The binder covered a sheet of strands and the adjoining loops on a DUF2147 domain-containing protein from Chloropicon. This surface mixed aromatic and aliphatic side chains with exposed backbone and several arginines. None of the designs described here was made or assayed, so their structures and binding effects are all computed predictions.

The target sequence was: MLLATARTRLQQQHDDALVVRPGSIEGVWVPPDEESRVTIRRDGSGRFFGHISWLKDTSRAGQLDFRNPRRELRDRKLLGLPILVDFREDAGRRGRAKSLESGKIYDPARGWSVRGKLLLNEETDELRVEGWVGLGPLRVSRSYTWSRFKRTTKD

The starting design, a 78-residue minibinder, was: MVRILNYNGEEPNKEPLPREQARRFSESLLRSAIEAVEKALREGYGGKVPPLFDSREEVEAYLEKQLEVLEEELERRR

A model of the two together, with the target as the first chain:
């Protein structure tokens, strides 16, 4: 009993530390409808990945990626699902806005992927998530703004 | 229906193609871009809603705004 309680507290402290990382694209992010949270981490290769780390509606904890066009991937749970894949840091943007380039964005609600970029607005601490497809010499693109998850009451 | 990509209540596509970007196109690139947008409007992406959009109306509004910027730049150069 006491060991399980101690592990729960240590895991909470790790989650809280991830939440408090201003000025970095790593962290926990909240799409505008607040139905989920996405955790972005840098891996050992220096590339960035994001996965669904929280769902507001707990009855959906077992919901699957059933709209995925690849049949063999449809049994993956939404919780833990990678949706930002293989983003790379743009070395030319140091000191103004942090940006990650050349990654893939997967939308499980619709079952499609697009190329994208991620841009941190350091003044507002918001993440601009931009996806695009090509159209001749143009891009057809859309941008979305995610808020950093911050605990409202904490130590 | 967990939506990862959604709007925050603001109108999307406020600036699908910045005017400064269109002004940097060569004339051949400008005409190629116009042709590509007109083709997409005419053909409707093979009757499908492309990635990033939830309706034909949304993508058509986006493309019409791009075309407006491209055509304005072509007219400016006359």
């Amino acid at each position: 009993m006491l060991l399980a309680t101690a592990r729960t507290r240590l895991q909470q402290q790790h989650d809280d530390a991830l939440v408090v990382r201003p000025g970095s694209i790593e962290g926990v992010w909240v799409p505008p409808d607040e139905e989920s949270r996405v955790t972005i981490r840098r891996d050992g290769s220096g590339r960035f990945f994001g996965h669904i780390s929280w769902l507001k509606d707990t009855s959906r904890a077992g919901q699957l990626d059933f709209r995925n066009p690849r049949r063999e991937l449809r049994d993956r749970k939404l919780l833990g699902l990678p949706i930002l894949v293989d983003f790379r840091e743009d070395a030319g943007r140091r000191g103004r806005a942090k940006s990650l380039e050349s990654g893939k964005i997967y939308d499980p609600a619709r079952g499609w992927s697009v190329r994208g970029k991620l841009l941190l607005n350091e003044e507002t601490d918001e993440l601009r998530v931009e996806g695009w497809v090509g159209l001749g010499p143009l891009r057809v693109s859309r941008s979305y703004t995610w808020s950093r998850f911050k605990r409202t009451t904490k130590d | 229906m967990v939506r990862i990509l959604n709007y925050n209540g603001e109108e999307p596509n406020k600036e699908p193609l910045p005017r400064e970007q269109a002004r940097r196109f060569s004339e051949s690139l400008l005409r190629s871009a116009i042709e590509a947008v007109e083709k997409a409007l005419r053909e409707g992406y093979g009757g499908k809603v492309p990635p990033l959009f939830d309706s034909r109306e949304e993508v058509e509004a986006y493309l019409e705004k791009q075309l407006e910027v491209l055509e304005e730049e072509l007219e400016r150069r006359r």

The binder's N-terminal loop ran past target Ile52, Ile83 and Tyr144, while the loop bearing its Pro51 and Leu52 rested on target Trp112 and Val114. Its second helix met the target loop around Pro137, and its third reached target Val140. Each candidate was made by replacing binder residues in the running best and was compared with that design.

The first candidate, p.Asn13Thr, changed a loop residue that only grazed target Ser141 and Arg142. It was predicted to leave binding about the same, and the starting design stayed. Thr13 made no lasting contact, suggesting that this small polar position contributed little.

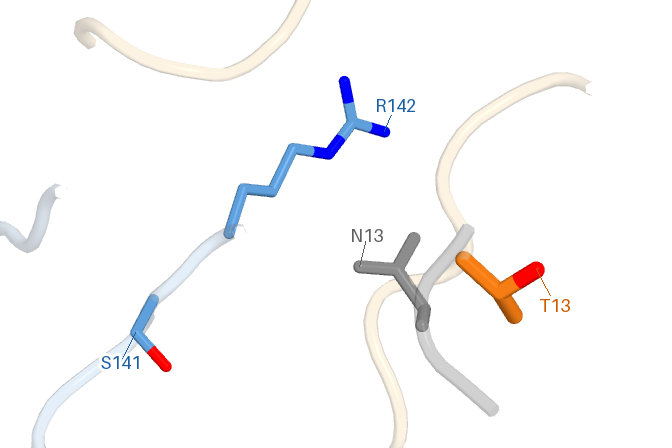
The site of p.Asn13Thr beside target Ser141 and Arg142, with the old side chain gray, the new one orange and target residues blue. Each close-up shows one of several predicted models, with close polar atoms joined by dashes; the text goes by what most predictions agree on, which may be fewer bonds.

In p.Tyr62Val, the residue replaced was a third-helix tyrosine that packed against target Val140 and Ser141 and hydrogen-bonded to the latter. The replacement was predicted to impair binding. Valine retained only the Val140 contact, probably because it was too short to reach Ser141 and had no hydroxyl to offer.

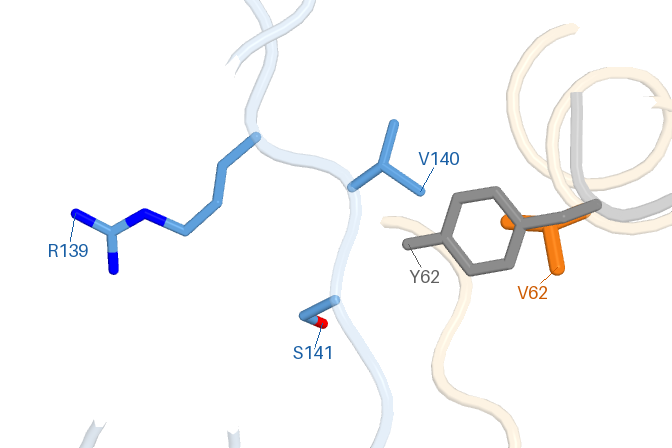
The site of p.Tyr62Val with target Arg139, Val140 and Ser141.

The candidate p.Ile4Pro/p.Asp54Leu/p.Leu70Phe altered three regions. Ile4 had nestled against target Ile52, Ile83, Pro108 and Trp146, with a backbone hydrogen bond to Trp146; Asp54 had paired with target Arg110; and Leu70 had brushed target Leu138. It was predicted to bind far worse, and no reliable complex emerged. Proline lacks a backbone NH and leucine cannot form a salt bridge, but neither explanation could be checked.

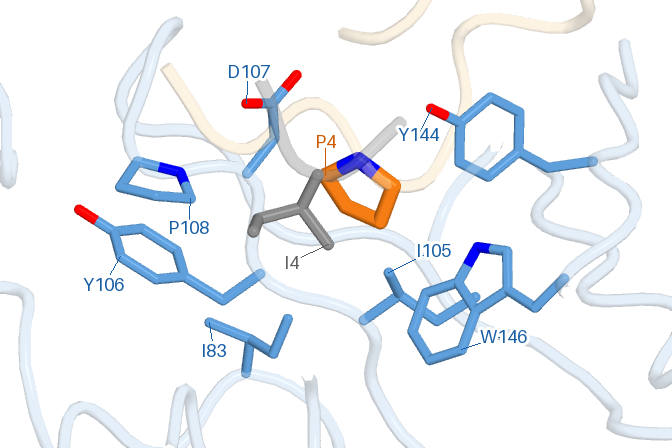
The site of p.Ile4Pro with target residues including Ile83, Pro108 and Trp146.

Next came p.Asn13Thr/p.Lys14Phe/p.Ser32Arg. Asn13 lay at the interface margin, its neighbor Lys14 had no stable contact, and Ser32 in the second helix lightly touched target Pro137. Together the replacements were predicted to boost binding greatly, and all were carried into the new running best. Phe14 packed on target Val140, Ser141 and Arg142, while Thr13 and Arg32 remained marginal. Binder Asn6, Tyr7 and Pro12 gained hydrogen bonds to target Asp33, Ser143 and Arg142, respectively, although Tyr62 lost its bond to the Ser141 backbone. An aromatic ring covering valine and the arginine stem was a plausible source of the gain, but p.Lys14Phe was never examined alone.

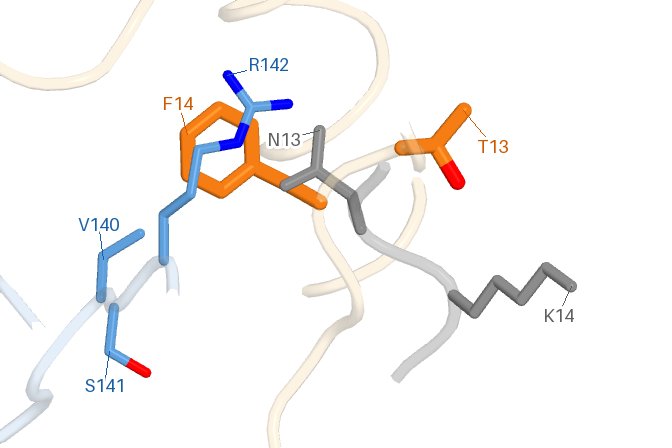
The sites of p.Lys14Phe and p.Asn13Thr with target Val140, Ser141 and Arg142, the old binder laid onto the new pose.

The replacement p.Val49Pro affected a loop residue with no persistent target contact. It was predicted to diminish binding. Pro49 also stayed clear of the target, yet binder Tyr7 and Pro12 lost interactions with target Arg142, and Phe14 left target Val140. Proline's restricted backbone may have shifted the binder indirectly.

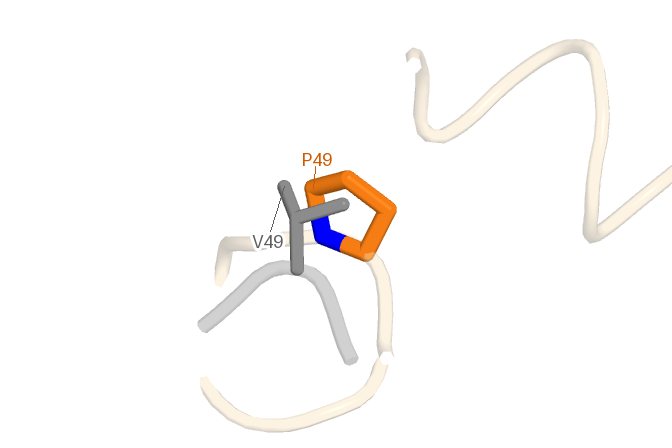
The site of p.Val49Pro, with no target residue close enough to be drawn.

Three loop residues changed in p.Tyr7Gln/p.Pro51Tyr/p.Phe53Val. Tyr7 had packed on target Arg142 and Tyr144 and hydrogen-bonded to Arg142 and the Ser143 backbone. Pro51 had rested on target Trp112 and Val133, and Phe53 on target Val140. The combination was predicted to impair binding severely. All the new side chains merely skimmed the target, so lost packing was the likely cause, though the blame could not be apportioned.

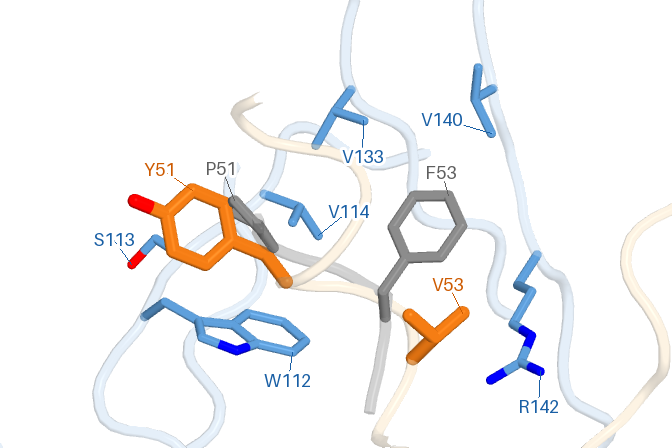
The sites of p.Pro51Tyr and p.Phe53Val with target residues including Trp112, Val133 and Val140.

At the binder's C-terminus, p.Arg78Gln replaced a residue without steady target contact. This candidate was predicted to bind better and became the running best. Gln78 made no steady contact either, so the interface did not explain the gain.

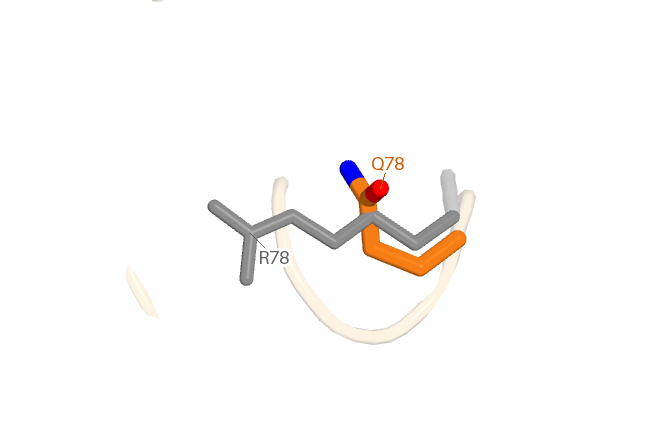
The site of p.Arg78Gln, with no target residue near enough to be drawn.

The candidate p.Arg32Gln/p.Val37Leu/p.Tyr62Phe changed helical residues that now packed on target Pro137, Leu135 and Val140, respectively. It was predicted to diminish binding. Each new residue kept the same partner, while binder Ala36 lost target Leu135 and Ala33 gained target Pro137. The second helix may have settled differently, but no individual replacement could be held responsible.

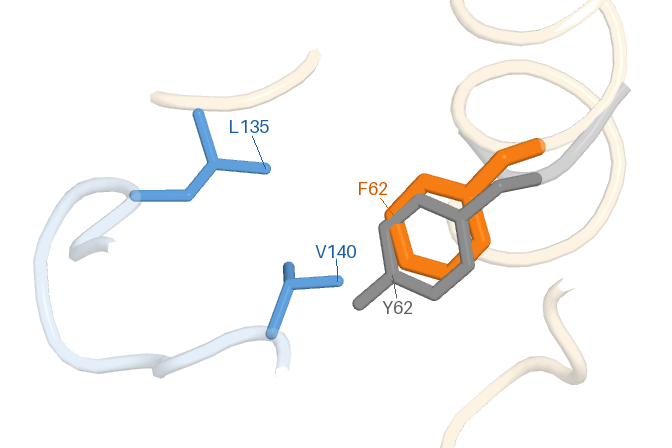
The site of p.Tyr62Phe with target Leu135 and Val140.

With p.Glu10Lys, the charge was reversed at a loop position that had no regular partner on the target. The resulting design was predicted to bind worse. Lys10 found no partner, and neighboring binder Glu11 lost its salt bridges to target Arg110 and Arg142. Added positive charge near these arginines may have displaced the loop.

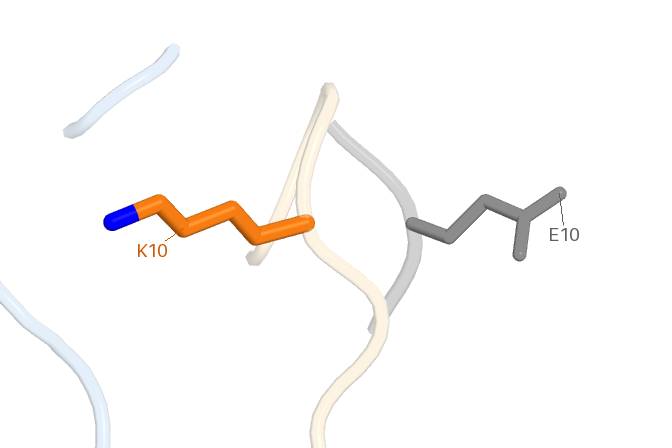
The site of p.Glu10Lys, the old binder laid onto the new pose, with no target residue close enough to be drawn.

The replacement p.Leu5Tyr enlarged a loop side chain seated among target Ile105, Asp107, Trp112 and Tyr144. It was predicted to diminish binding sharply. Tyr5 kept most of those neighbors and gained a backbone hydrogen bond to Tyr144, but binder Ile4 and Asn6 lost their bonds to the backbones of target Trp146 and Asp33. The ring apparently fitted only at the expense of the flanking residues.

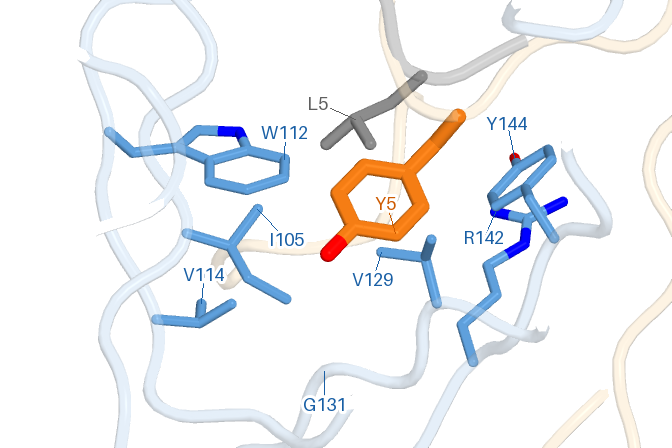
The site of p.Leu5Tyr with target residues including Ile105, Trp112 and Tyr144.

In p.Gly9Ala, a methyl group was added to a loop residue that did not consistently touch the target. This was predicted to impair binding greatly. Ala9 made no contact of its own, but binder Asn6 and Tyr7 lost hydrogen bonds to the target backbone, and Glu11 lost target Arg110. Glycine permits backbone angles that alanine disfavors, and the loop may have depended on them.

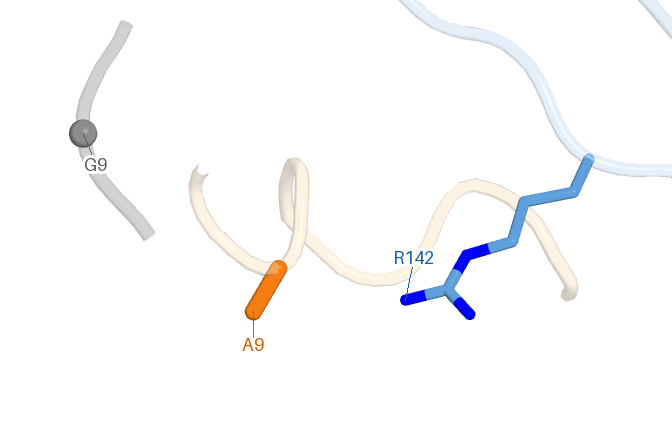
The site of p.Gly9Ala near target Arg142, the old binder laid onto the new pose.

The candidate p.Pro51Glu changed the loop proline lying on target Trp112, Val114 and Val133. It was predicted to bind much worse. Glu51 kept Trp112 but lost both valines. Together with the poor packing of tyrosine here earlier, this suggested that the hydrophobic patch suited a compact, rigid, nonpolar residue.

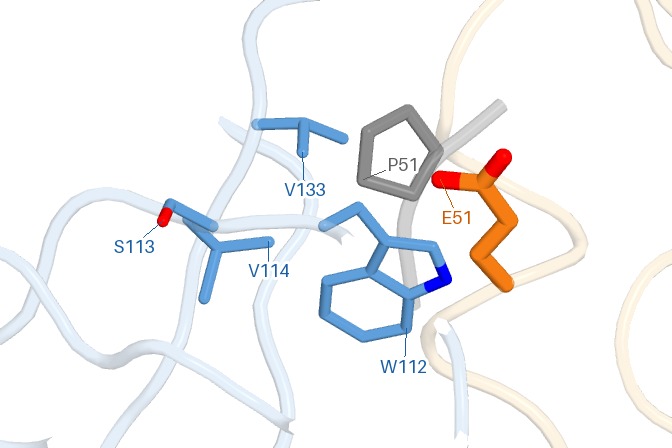
The site of p.Pro51Glu with target Trp112, Ser113, Val114 and Val133.

Binder Leu17, a loop residue in glancing contact with target Leu138, was shortened in p.Leu17Val. The change was predicted to diminish binding substantially. Val17 grazed the same leucine, so its direct contact offered no explanation. Binder Leu5, Glu11 and Pro12 all lost interactions, hinting that Leu17 had helped position the preceding loop.

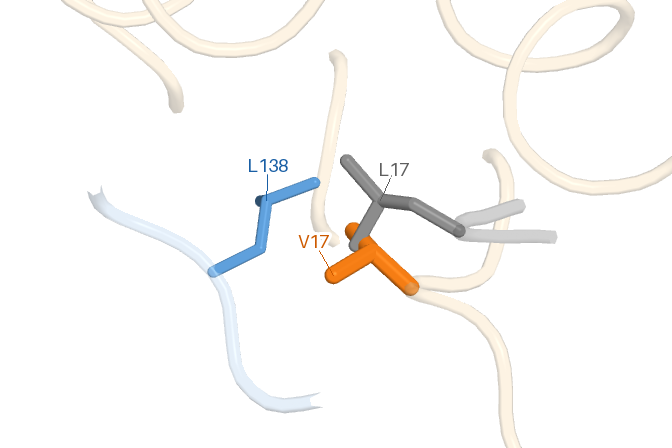
The site of p.Leu17Val with target Leu138.

In p.Glu15Arg/p.Leu29Phe/p.Val49Pro, neither loop residue had a steady target contact, whereas helical Leu29 packed on target Pro137. These replacements were predicted to impair binding heavily. Phe29 reached target Leu138 as well as Pro137, but Arg15 approached the like charge of target Arg128, and binder Asn6 and Tyr7 lost hydrogen bonds. Repulsion may have compounded the penalty already predicted for Pro49, which again made no contact.

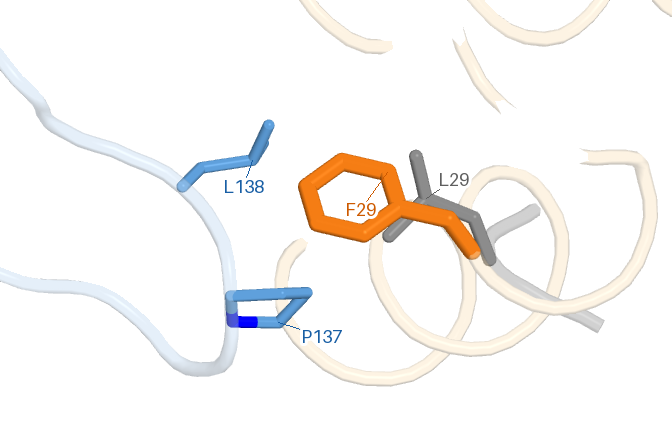
The site of p.Leu29Phe with target Pro137 and Leu138.

The candidate p.Ala36Leu/p.Leu52Val/p.Leu70Phe followed. Ala36 had packed on target Leu135, and Leu70 had brushed target Leu138. Leu52 had sat centrally, against target Trp112, Val114, Gly131, Trp132, Val133 and Ser141. The design was predicted to bind far worse. Val52 packed only on the two valines, Leu36 moved to target Pro137, and binder Phe25, Leu29 and Arg32 lost their hold on that target loop. Although Phe70 now packed on Leu138, an underfilled center and a displaced helix probably outweighed it.

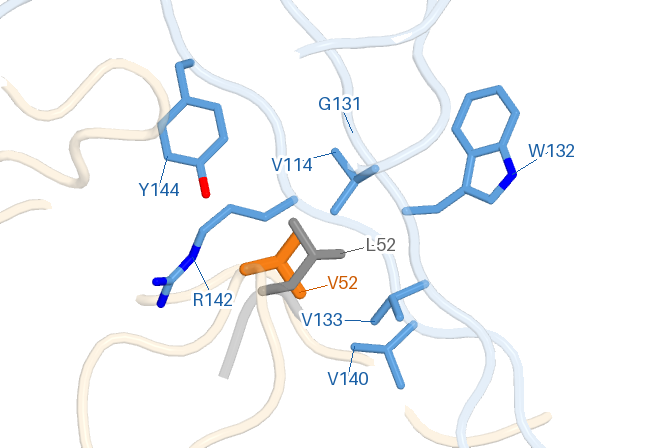
The site of p.Leu52Val with target residues including Val114, Gly131, Trp132 and Val133.

Then p.Ala36Leu was examined alone, changing only the second-helix alanine against target Leu135. It was predicted to diminish binding greatly. Leu36 just skimmed target Leu135, Gly136 and Pro137, while binder Arg32 and Val37 lost their packing. This replacement could thus have explained much of the preceding result, probably because a larger side chain prevented the helix from seating closely.

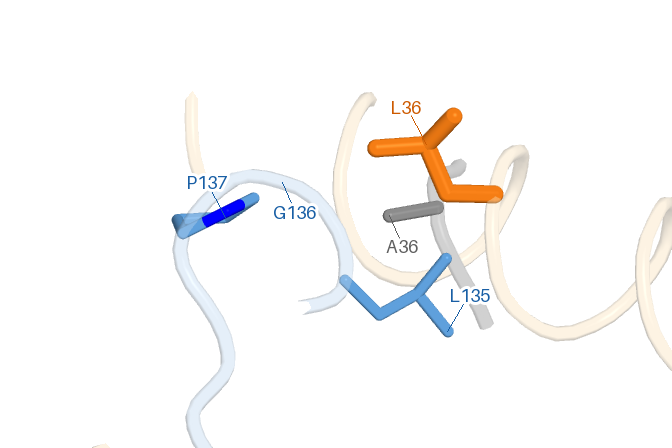
The site of p.Ala36Leu with target Leu135, Gly136 and Pro137.

In p.Arg3Leu/p.Ala33Glu/p.Leu70Ile, the original Arg3 lay near the like charge of target Arg110, Ala33 packed on target Leu138, and Leu70 grazed that same leucine. The candidate was predicted to bind much worse, with no dependable placement on the target. A carboxylate facing Leu138 was one possible cause, but without trustworthy contacts this remained conjecture.

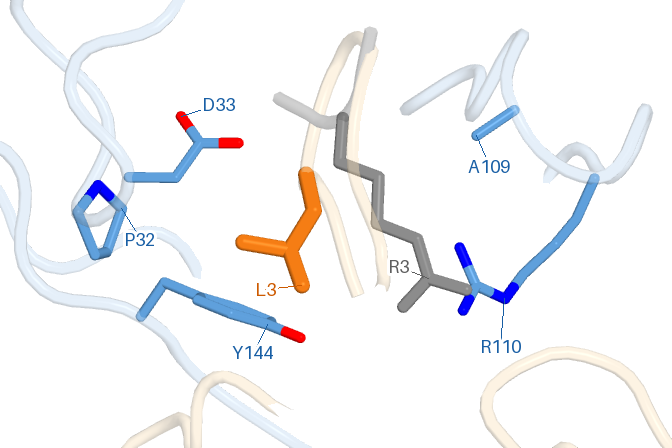
The site of p.Arg3Leu with target residues including Asp33, Ala109 and Arg110.

The replacement p.Asn6Glu changed a loop residue that packed against target Asp33 and hydrogen-bonded to its side chain and backbone. It was predicted to impair binding markedly. Glu6 instead formed a salt bridge with target Arg110, which binder Glu11 lost, and Tyr7 gave up target Ser143 and Tyr144. Glutamate lacked asparagine's hydrogen-bond donor and was probably repelled by Asp33.

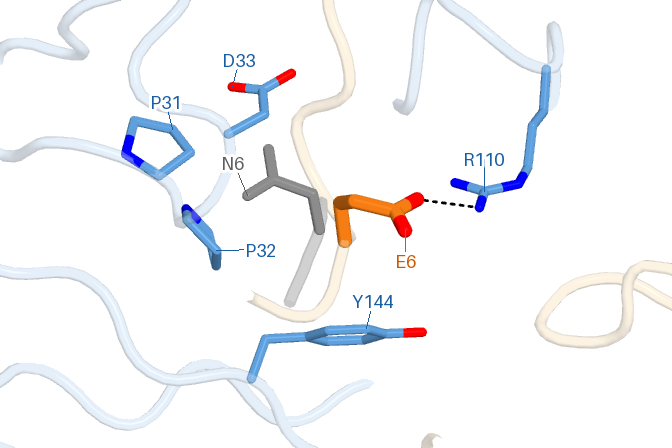
The site of p.Asn6Glu with target residues including Pro32, Asp33 and Arg110.

The candidate p.Asn6Ala/p.Phe14Lys/p.Leu52Phe replaced the partner of target Asp33, the ring on target Val140 and Arg142, and the central leucine beside target Trp112 and Val114. It was predicted to bind worse. Ala6 lost the Asp33 bonds, and Lys14 left Val140 and placed positive charge beside Arg142. Phe52 still packed broadly, although binder Leu5 lost target Trp112. Missing hydrogen bonds and charge repulsion were plausible causes, but the separate effects remained unresolved.

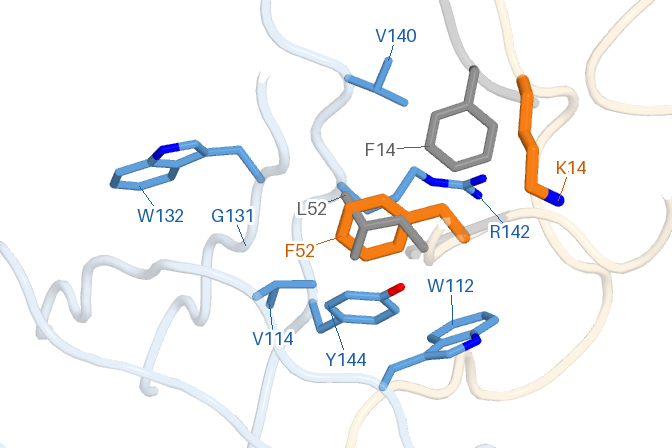
The sites of p.Leu52Phe and p.Phe14Lys with target residues including Trp112, Val114, Val140 and Arg142.

The best design overall carried p.Asn13Thr/p.Lys14Phe/p.Ser32Arg/p.Arg78Gln. It had a confidently modelled interface and was predicted to bind far better than the starting design.

Its sequence was: MVRILNYNGEEPTFEPLPREQARRFSESLLRRAIEAVEKALREGYGGKVPPLFDSREEVEAYLEKQLEVLEEELERRQ

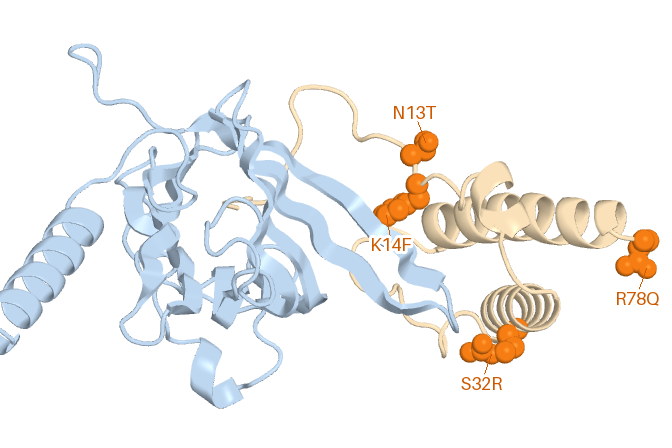
The whole final complex, with the target pale blue, the binder pale orange and side chains differing from the start as orange spheres.

The predictions favored a binder that filled the hydrophobic surface around target Trp112 with closely fitted side chains: leucine at binder positions 5 and 52 and proline at 51, with Ile4 covering target Ile52 and Ile83 nearby. Around target Val140 and Arg142, they favored aromatic residues at binder positions 7, 14, 53 and 62, although only position 62 was varied alone. Target Asp33 suited the neutral hydrogen-bond donor Asn6, and target Arg110 and Arg142 were matched by binder Glu11, Asp54 and Glu58. Target Leu135 called for a small residue at binder position 36, and probably Leu138 for one at 33.

Away from the main contacts, the predictions favored keeping binder Gly9, Leu17 and Val49, likely for loop shape, and preferred Gln78 for no evident reason. They disfavored added bulk at binder positions 5 and 36, negative charge at 6 and 51, and added positive charge on the loop passing the target's arginines.